Our target is a DUF1857 domain-containing protein from Paraburkholderia: MISVSQELKVNPDQSGLAPLSRSDLWKGLKMKAENALPFVQGMSKCDVVERTENGLIRDIEFQGKPARERITFYPEKKVVFLRLSGDADGIIVNEILGTDDDLRVRFSFAFQLTEAESGSREEEELRKAVETAYVAAVDATLNGIRSAKANGSL

We start from this minibinder of 89 residues: MAGDEIDWTPEKFEAVVELQFLQRRAKREGPPEEVADRFAELLREYEVTDAEARFVREQLRESAGAREIAAAVAENHGVDFAEVFEEFR

Folding the sequences together gives this model.
């Protein structure tokens, strides 16, 4: 099992940046779920193949490996990603936490590789790649949401 | 990993087992909100390292006592322990 949990303050004190609201965050997280390519290093495909009542199903290619994911939206609360196929089983949860005065975003995930043994070199290499891409995506998500708000694209 | 050590408790062992059952349940049922909430709660409360997850998998392979604990956790979640146990072999 490969697991990561990371939390960031959305509006750090004295940043000089216009604050993001809970609604801004939600719109941004939903936008990323529909097209993650600008946010996730190593992702080369992100295609919505079905829309469901509460979310979507997308086909991705990450680190050269194809996968299908089910995404469930809980408006202004969280986005849940469930691996339906690919080289790993896992759940990702992107959460909006805190009060409007102290907004936080938390990215939590755990993956289990379906074809690599625990402790193997293949698992270690994938773990590093997954951690690097998703840690970078947390910062890139906030930056992208700020840019979209500034440009009126939210 | 530099500076890492395994600080093992029965509660953390059960949490790692429960995370695996929650993944299985989510796959089977789609992720009901309660499954997603419990999953996120466990990851907030327990920072699970790769070494710790590997240790739990090893214990489930080598120890009948560990499998008995996991069977009890599985029963509480309506998950088939035999299905999860095969995944650790």
């Amino acid at each position: 099992m490969i697991s990561v949990s990371q939390e960031l303050k959305v509006n750090p004190d004295q940043s000089g940046l216009a604050p993001l609201s809970r609604s801004d965050l939600w719109k941004g997280l939903k936008m990323k779920a529909e097209n993650a390519l600008p946010f996730v290093q190593g992702m080369s495909k992100c295609d919505v193949v079905e829309r469901t009542e509460n979310g979507l199903i997308r086909d991705i290619e990450f680190q050269g490996k194809p996968a299908r994911e089910r995404i469930t939206f809980y408006p202004e609360k969280k986005v849940v990603f469930l691996r339906l196929s690919g080289d790993a089983d896992g759940i990702i949860v992107n959460e909006i936490l805190g009060t409007d005065d102290d907004l936080r975003v938390r990215f939590s995930f755990a993956f289990q590789l379906t074809e690599a043994e625990s402790g193997s070199r293949e698992e270690e290499e994938l773990r590093k790649a997954v951690e690097t891409a998703y840690v970078a995506a947390v910062d890139a998500t906030l930056n992208g949401i700020r840019s979209a708000k500034a440009n009126g694209s939210l | 990993m530099a500076g890492d050590e395994i600080d093992w408790t029965p509660e953390k062992f059960e949490a790692v087992v429960e995370l695996q059952f929650l993944q299985r349940r989510a796959k089977r049922e789609g992720p009901p909100e309660e499954v997603a909430d419990r999953f996120a709660e466990l990851l907030r409360e327990y920072e699970v390292t790769d070494a710790e997850a590997r240790f739990v998998r090893e214990q489930l392979r080598e120890s009948a006592g560990a499998r008995e604990i996991a069977a009890a956790v599985a029963e509480n979640h309506g998950v088939d322990f035999a299905e999860v146990f095969e995944e650790f072999r």

The site lies mostly across the target's strands. It offers nonpolar side chains at V80, L82, I91, V93 and A110, with Y74, K77 and K78 nearby, and it takes in the beginning of the target chain, from M1 to S5. The binder meets this surface with its first three helices and the adjoining loops.

The structures we'll discuss are computed, and each effect reflects a model's assessment of the interface, with nothing measured. Every round makes a swap or two in the best design so far, which we'll call the baseline.

We begin with Q to A at position 23, which is predicted to leave binding about the same. In the binder's first helix, Q23 rests against the target's I91, while the shorter alanine hardly reaches it. Elsewhere, binder D50 gains a hydrogen bond and packing with target M1, and binder A26 loses touch with target L82. These changes may offset one another. We keep the starting design.

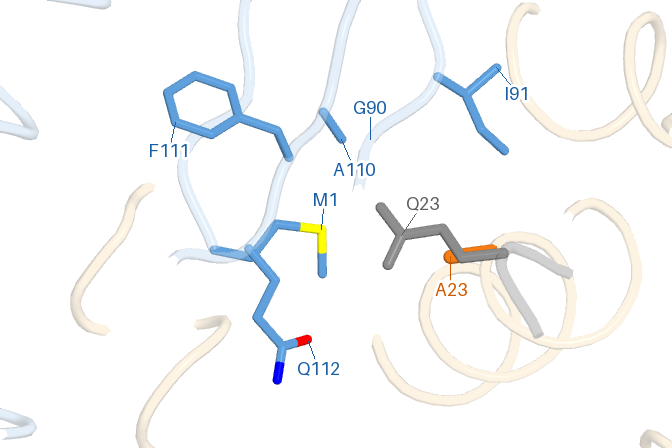
Q to A at position 23, with the old side chain in gray, the new one in orange, and target residues including M1, I91 and A110 in blue. These views use one predicted model apiece and draw its polar contacts as dashes; the text goes by what most predictions agree on, which may be fewer bonds.

Round two combines K to Q at position 27 with E to P at position 47, and the pair is expected to enhance affinity. Q27, in the first helix, still lies against the target's L82 but gives up the lysine's salt bridge to D89. P47 brushes the target's S3, where the glutamate had no lasting contact, and binder D50 gains a hydrogen bond to the backbone of target M1. Proline may stiffen its loop in a useful shape, but we cannot credit either swap alone. Both go into the baseline.

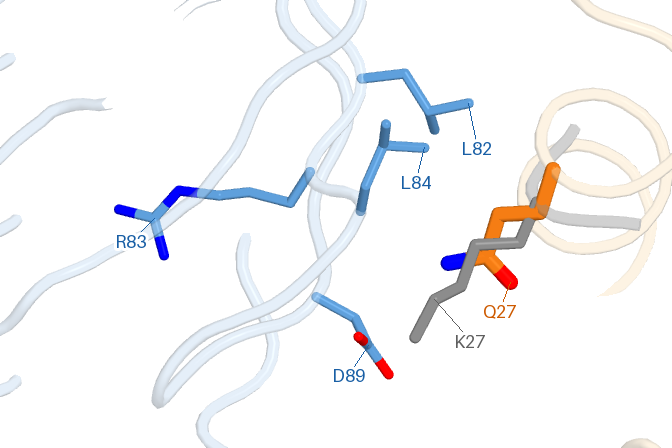
K to Q at position 27, beside the target's L82, R83, L84 and D89.

In round three, A to N at position 36 and R to H at position 54 are together predicted to weaken binding greatly. Both add hydrogen bonds: N36, in the second helix, to the target's Y74, and H54, in the third, to its S118 and E123. But existing contacts disappear, between binder Q20 and target M1, binder P31 and target V80, and the backbone of binder E33 and target Y74. New hydrogen bonds apparently don't pay for a disturbed fit, though we can't tell which swap is responsible. Neither is kept.

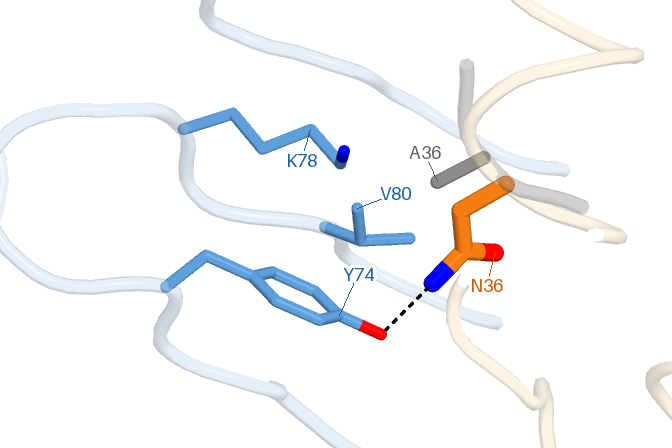
A to N at position 36, with the target's Y74, K78 and V80.

Next comes E to R at position 33, and we expect it to reduce affinity sharply. Near the start of the second helix, E33 forms salt bridges with the target's K77 and K78, leans on Y74, and hydrogen bonds to that tyrosine through its backbone. Arginine still touches the ring, but it loses the hydrogen bond and puts a positive charge beside the lysines. Turning attraction into repulsion is the likely cost, and the glutamate stays.

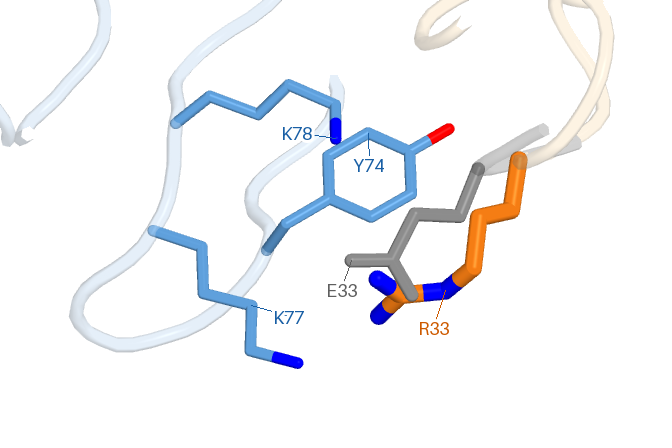
E to R at position 33, near the target's Y74, K77 and K78.

Round five, Q to G at position 20, is predicted to weaken binding. The glutamine reaches from the first helix to the target's M1, and glycine makes no persistent contact in its place. Glycine also tends to destabilize helices, so the loss could come from both packing and flexibility. The baseline holds.

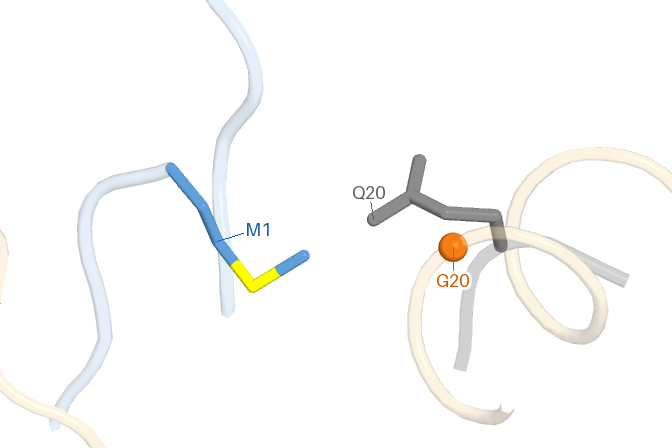
Q to G at position 20, shown with the target's M1.

Round six pairs L to F at position 22 with P to G at position 31, and affinity is expected to fall steeply. In the baseline, L22 of the first helix only grazes the target's I91, while the loop residue P31 sits against target V80 and makes a backbone hydrogen bond to Y74. The variant cannot be placed reliably on the target, so we have no new contacts to read. A looser loop, a bulkier side chain or both could be responsible, and we drop the pair.

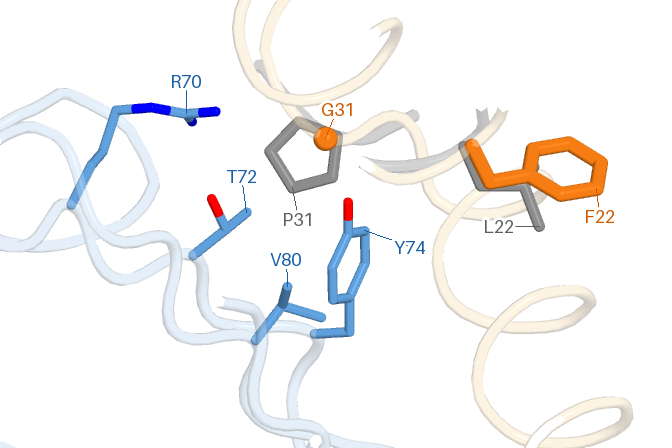
P to G at position 31 and L to F at position 22, with the target's R70, T72, Y74 and V80.

With D to N at position 37, round seven is predicted to weaken binding. D37, in the second helix, forms a salt bridge with the target's K78, although it also lies near the negative E95. Asparagine has almost the same shape without the charge, so it removes that repulsion and leaves a hydrogen bond to K78. The salt bridge seems to be worth more than the relief, and we keep D37.

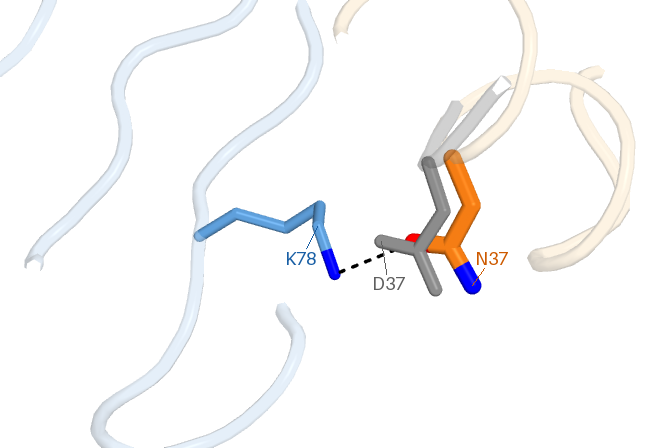
D to N at position 37, next to the target's K78.

Round eight takes R to F at position 44, with little change in expected affinity. In the baseline, this second-helix arginine lies against the target's R106, positive beside positive. Phenylalanine removes that pairing and contacts both R106 and E7, but the binder's D50 and A53 lose contacts with target M1. A local gain may be cancelled farther away, and the swap isn't carried forward.

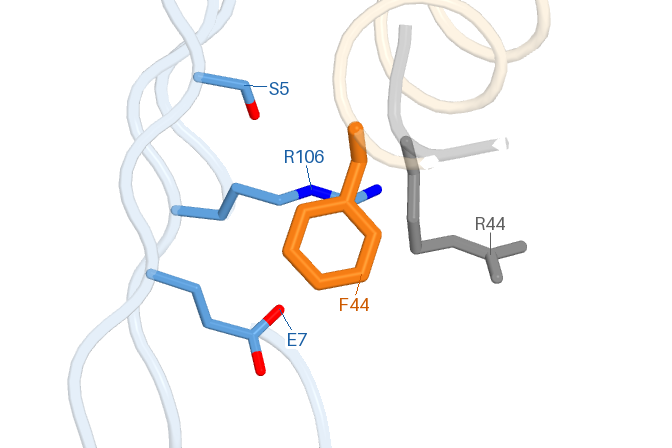
R to F at position 44, with the target's S5, E7 and R106.

Now consider F to E at position 39, which is predicted to weaken binding severely. From the second helix, the phenylalanine ring covers the target's I91, F109 and A110. With glutamate there, the model finds no trustworthy arrangement of the complex. A charged group gives up favorable interactions with water when it is buried, and this nonpolar patch probably offers nothing in return. F39 remains.

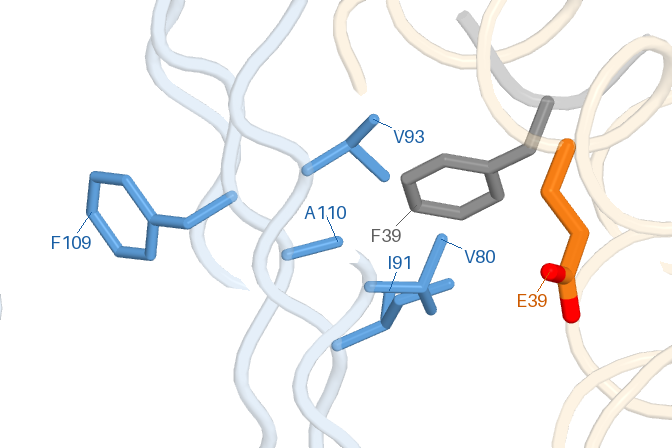
F to E at position 39, among the target's V80, I91, V93, F109 and A110.

Round ten tries E to D at position 33, a swap expected to reduce affinity. Aspartate keeps the negative charge, the contact with the target's Y74 and the salt bridge to K78. It is one carbon shorter, though, and both the bridge to K77 and the backbone hydrogen bond to Y74 are gone. Binder Q23 also slips off target I91. The loss is milder than with arginine, which suggests that charge and reach both matter. We stay with glutamate.

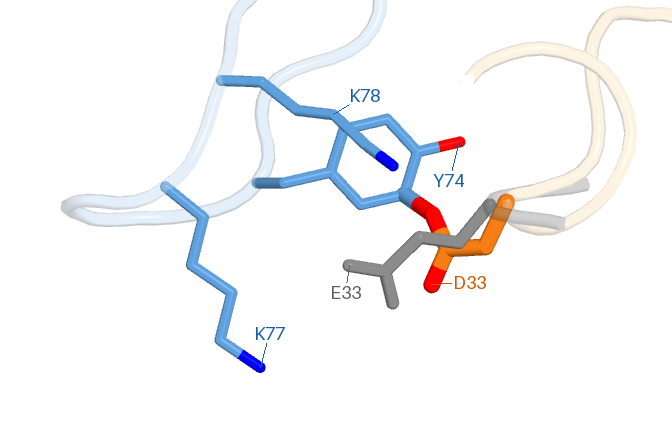
E to D at position 33, alongside the target's Y74, K77 and K78.

In round eleven the swap is L to Y at position 43, and the prediction is much weaker binding. L43, in the second helix, fits against the target strand carrying S108, F109 and A110. The tyrosine variant has no dependable placement, so any explanation is tentative. Its long, rigid side chain may simply not fit between helix and strand. The baseline is unchanged.

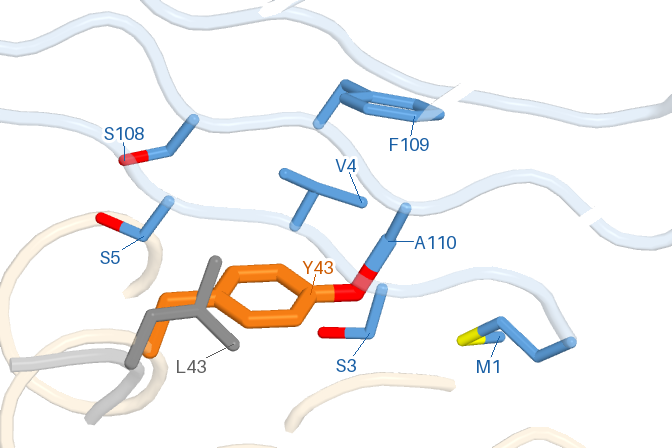
L to Y at position 43, with target residues including S3, S5, S108, F109 and A110.

Round twelve, P to S at position 32, is predicted to strengthen binding. This loop residue makes only glancing contact with the target's Y74, before and after. The one new feature is that binder D50 comes near the similarly charged target E124, so the contacts don't explain the gain. Perhaps a less constrained backbone helps the binder's neighboring P31 and E33 settle. S32 joins the baseline.

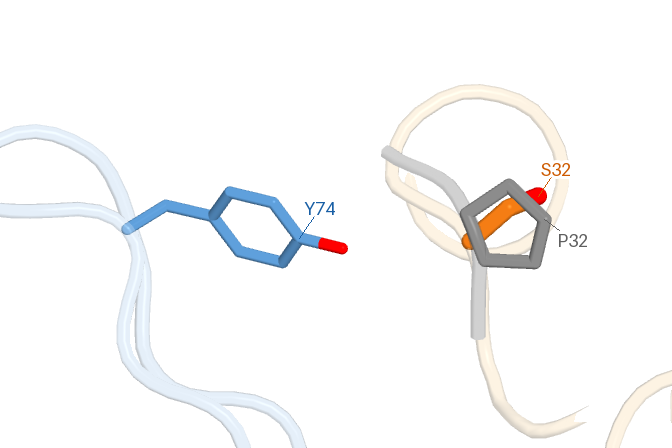
P to S at position 32, near the target's Y74.

For F to L at position 21, in round thirteen, expected affinity is essentially unchanged. Neither side chain engages the target from this spot in the first helix, which probably explains the tolerance. We keep the phenylalanine.

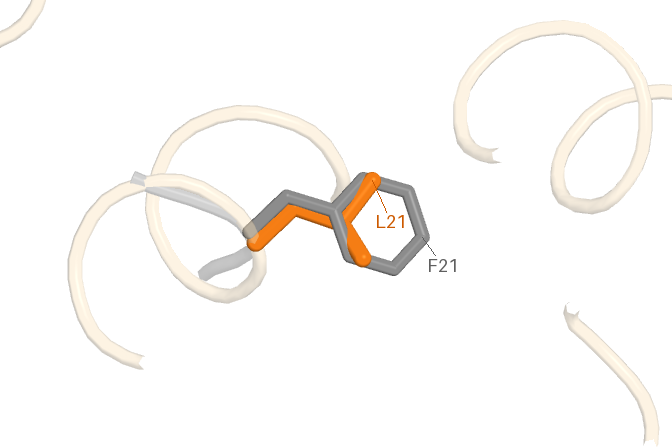
F to L at position 21, with no target residue close enough to draw.

Round fourteen brings L to V at position 43, and it is expected to enhance affinity. Valine keeps the contacts with the target's S108 and F109, lets go of A110, and picks up S3, V4 and S5. Binder F39 now reaches target V93, and binder V48 gains a backbone-to-backbone hydrogen bond with target S3. Binder D50 also moves away from target E124 and R127. A smaller side chain seems to let the surfaces come closer, which would fit the tyrosine result too. We carry V43 forward.

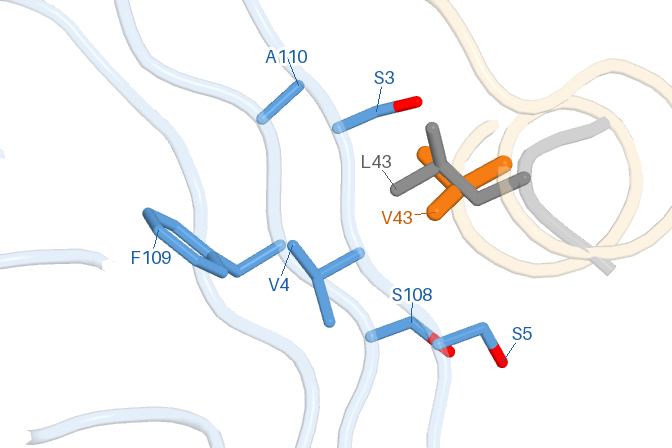
L to V at position 43, with the target's S3, V4, S5, S108, F109 and A110.

In round fifteen, Q to H at position 23 is predicted neither to strengthen nor to weaken binding appreciably. Glutamine lies along the target's D89, G90 and I91, and histidine retains D89 and I91. Binder D50 regains target R127, while binder A36 loses target V80. Taken with the earlier alanine, this suggests a tolerant position. The baseline stands.

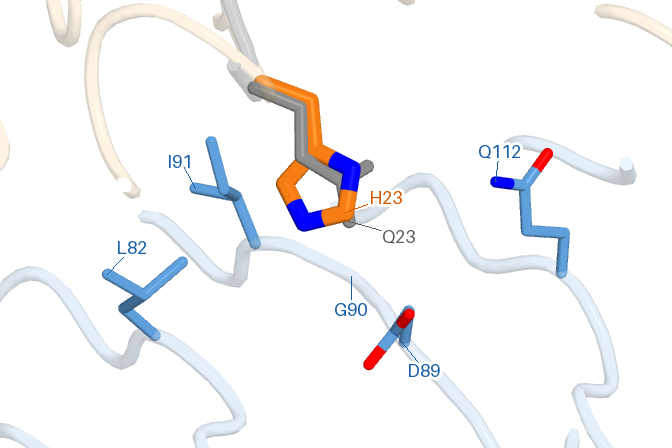
Q to H at position 23, with the target's L82, D89, G90, I91 and Q112.

Round sixteen makes the swap A to S at position 72, and predicted binding stays about level. The residue belongs to the binder's fourth helix and has no steady contact with the target in either form, so the added hydroxyl presumably has little to offer. We leave the alanine.

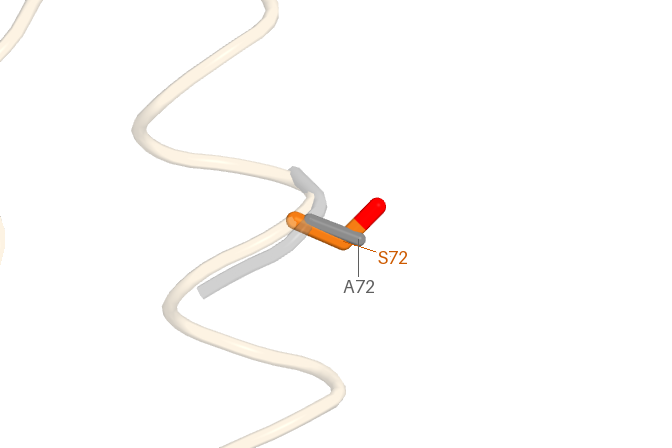
A to S at position 72, with no target residue near enough to show.

Round seventeen combines Q to H at position 23 with E to D at position 83, for no appreciable change in expected affinity. This time histidine touches the target's D89, G90 and I91, just as glutamine does, although binder A36 again loses target V80. Position 83, in a binder loop, makes no lasting target contact with either acid. Neither swap is kept.

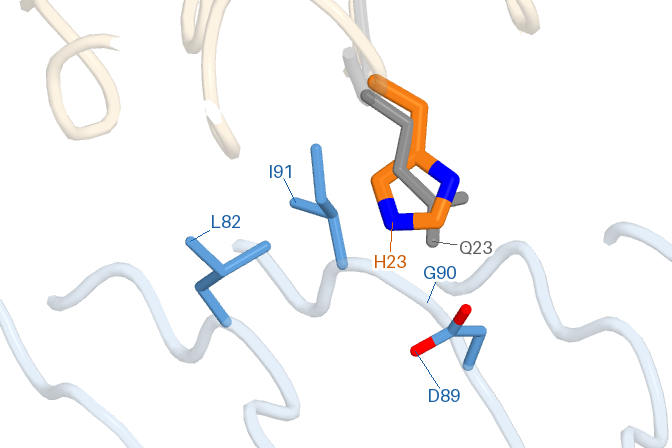
Q to H at position 23, beside the target's L82, D89, G90 and I91.

In round eighteen, E to D at position 83 on its own is predicted to leave binding much as it was. The loop residue remains out of contact with the target, and a renewed touch between binder D50 and target R127 brings no evident benefit. We keep E83.

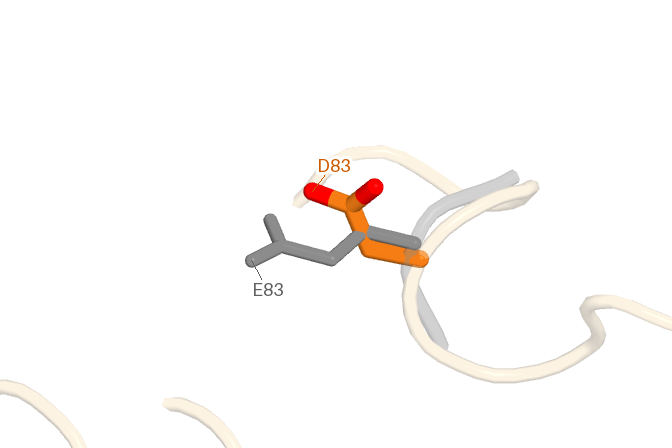
E to D at position 83, with no target residue within drawing range.

The best design is therefore the one from round fourteen. It carries K to Q at position 27, P to S at position 32, L to V at position 43 and E to P at position 47. Its interface is modelled with confidence, and together these swaps are predicted to strengthen binding greatly over the start.

Here is its sequence: MAGDEIDWTPEKFEAVVELQFLQRRAQREGPSEEVADRFAELVREYPVTDAEARFVREQLRESAGAREIAAAVAENHGVDFAEVFEEFR

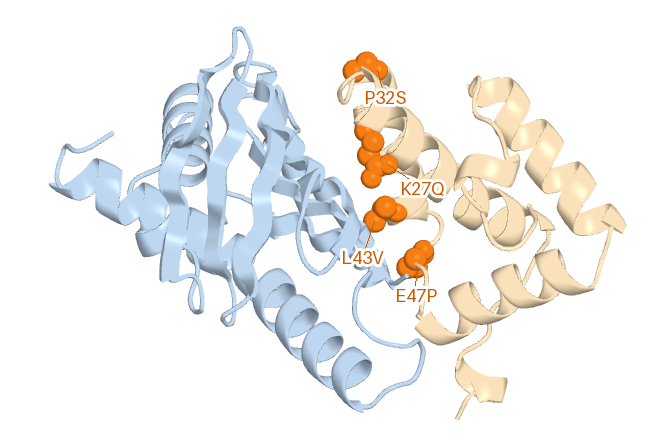
The whole final complex, with the target in pale blue, the binder in pale orange, and the side chains that differ from the start as orange spheres.

So what does this target want from a binder? The predictions favor a second helix with nonpolar side chains of well-matched size. That means a large hydrophobic group at position 39, where phenylalanine covers the target's I91, V93, F109 and A110, and a compact one at position 43, where valine meets both the S3 and S108 strands. They also favor negative charge facing the target's K77 and K78, with the full reach of glutamate at binder position 33 and an aspartate at 37.

Around that core, the predictions favor keeping the binder's Q20, which in the final design hydrogen bonds to target Q112, and preserving the backbone hydrogen bonds from binder P31 and E33 to target Y74 and from binder V48 to target S3. Serine is preferred to proline at binder position 32, and Q27 and P47 are supported as a pair. The swaps tried at positions 21, 23, 44, 72 and 83 make little difference.

The predictions argue against negative charge at binder position 39, a bulky ring at 43, a positive or shortened side chain at 33, a neutral amide at 37 and glycine at 20. They also disfavor F22 together with G31, and N36 together with H54. That last pair reminds us to judge any new hydrogen bond by what happens to the rest of the interface.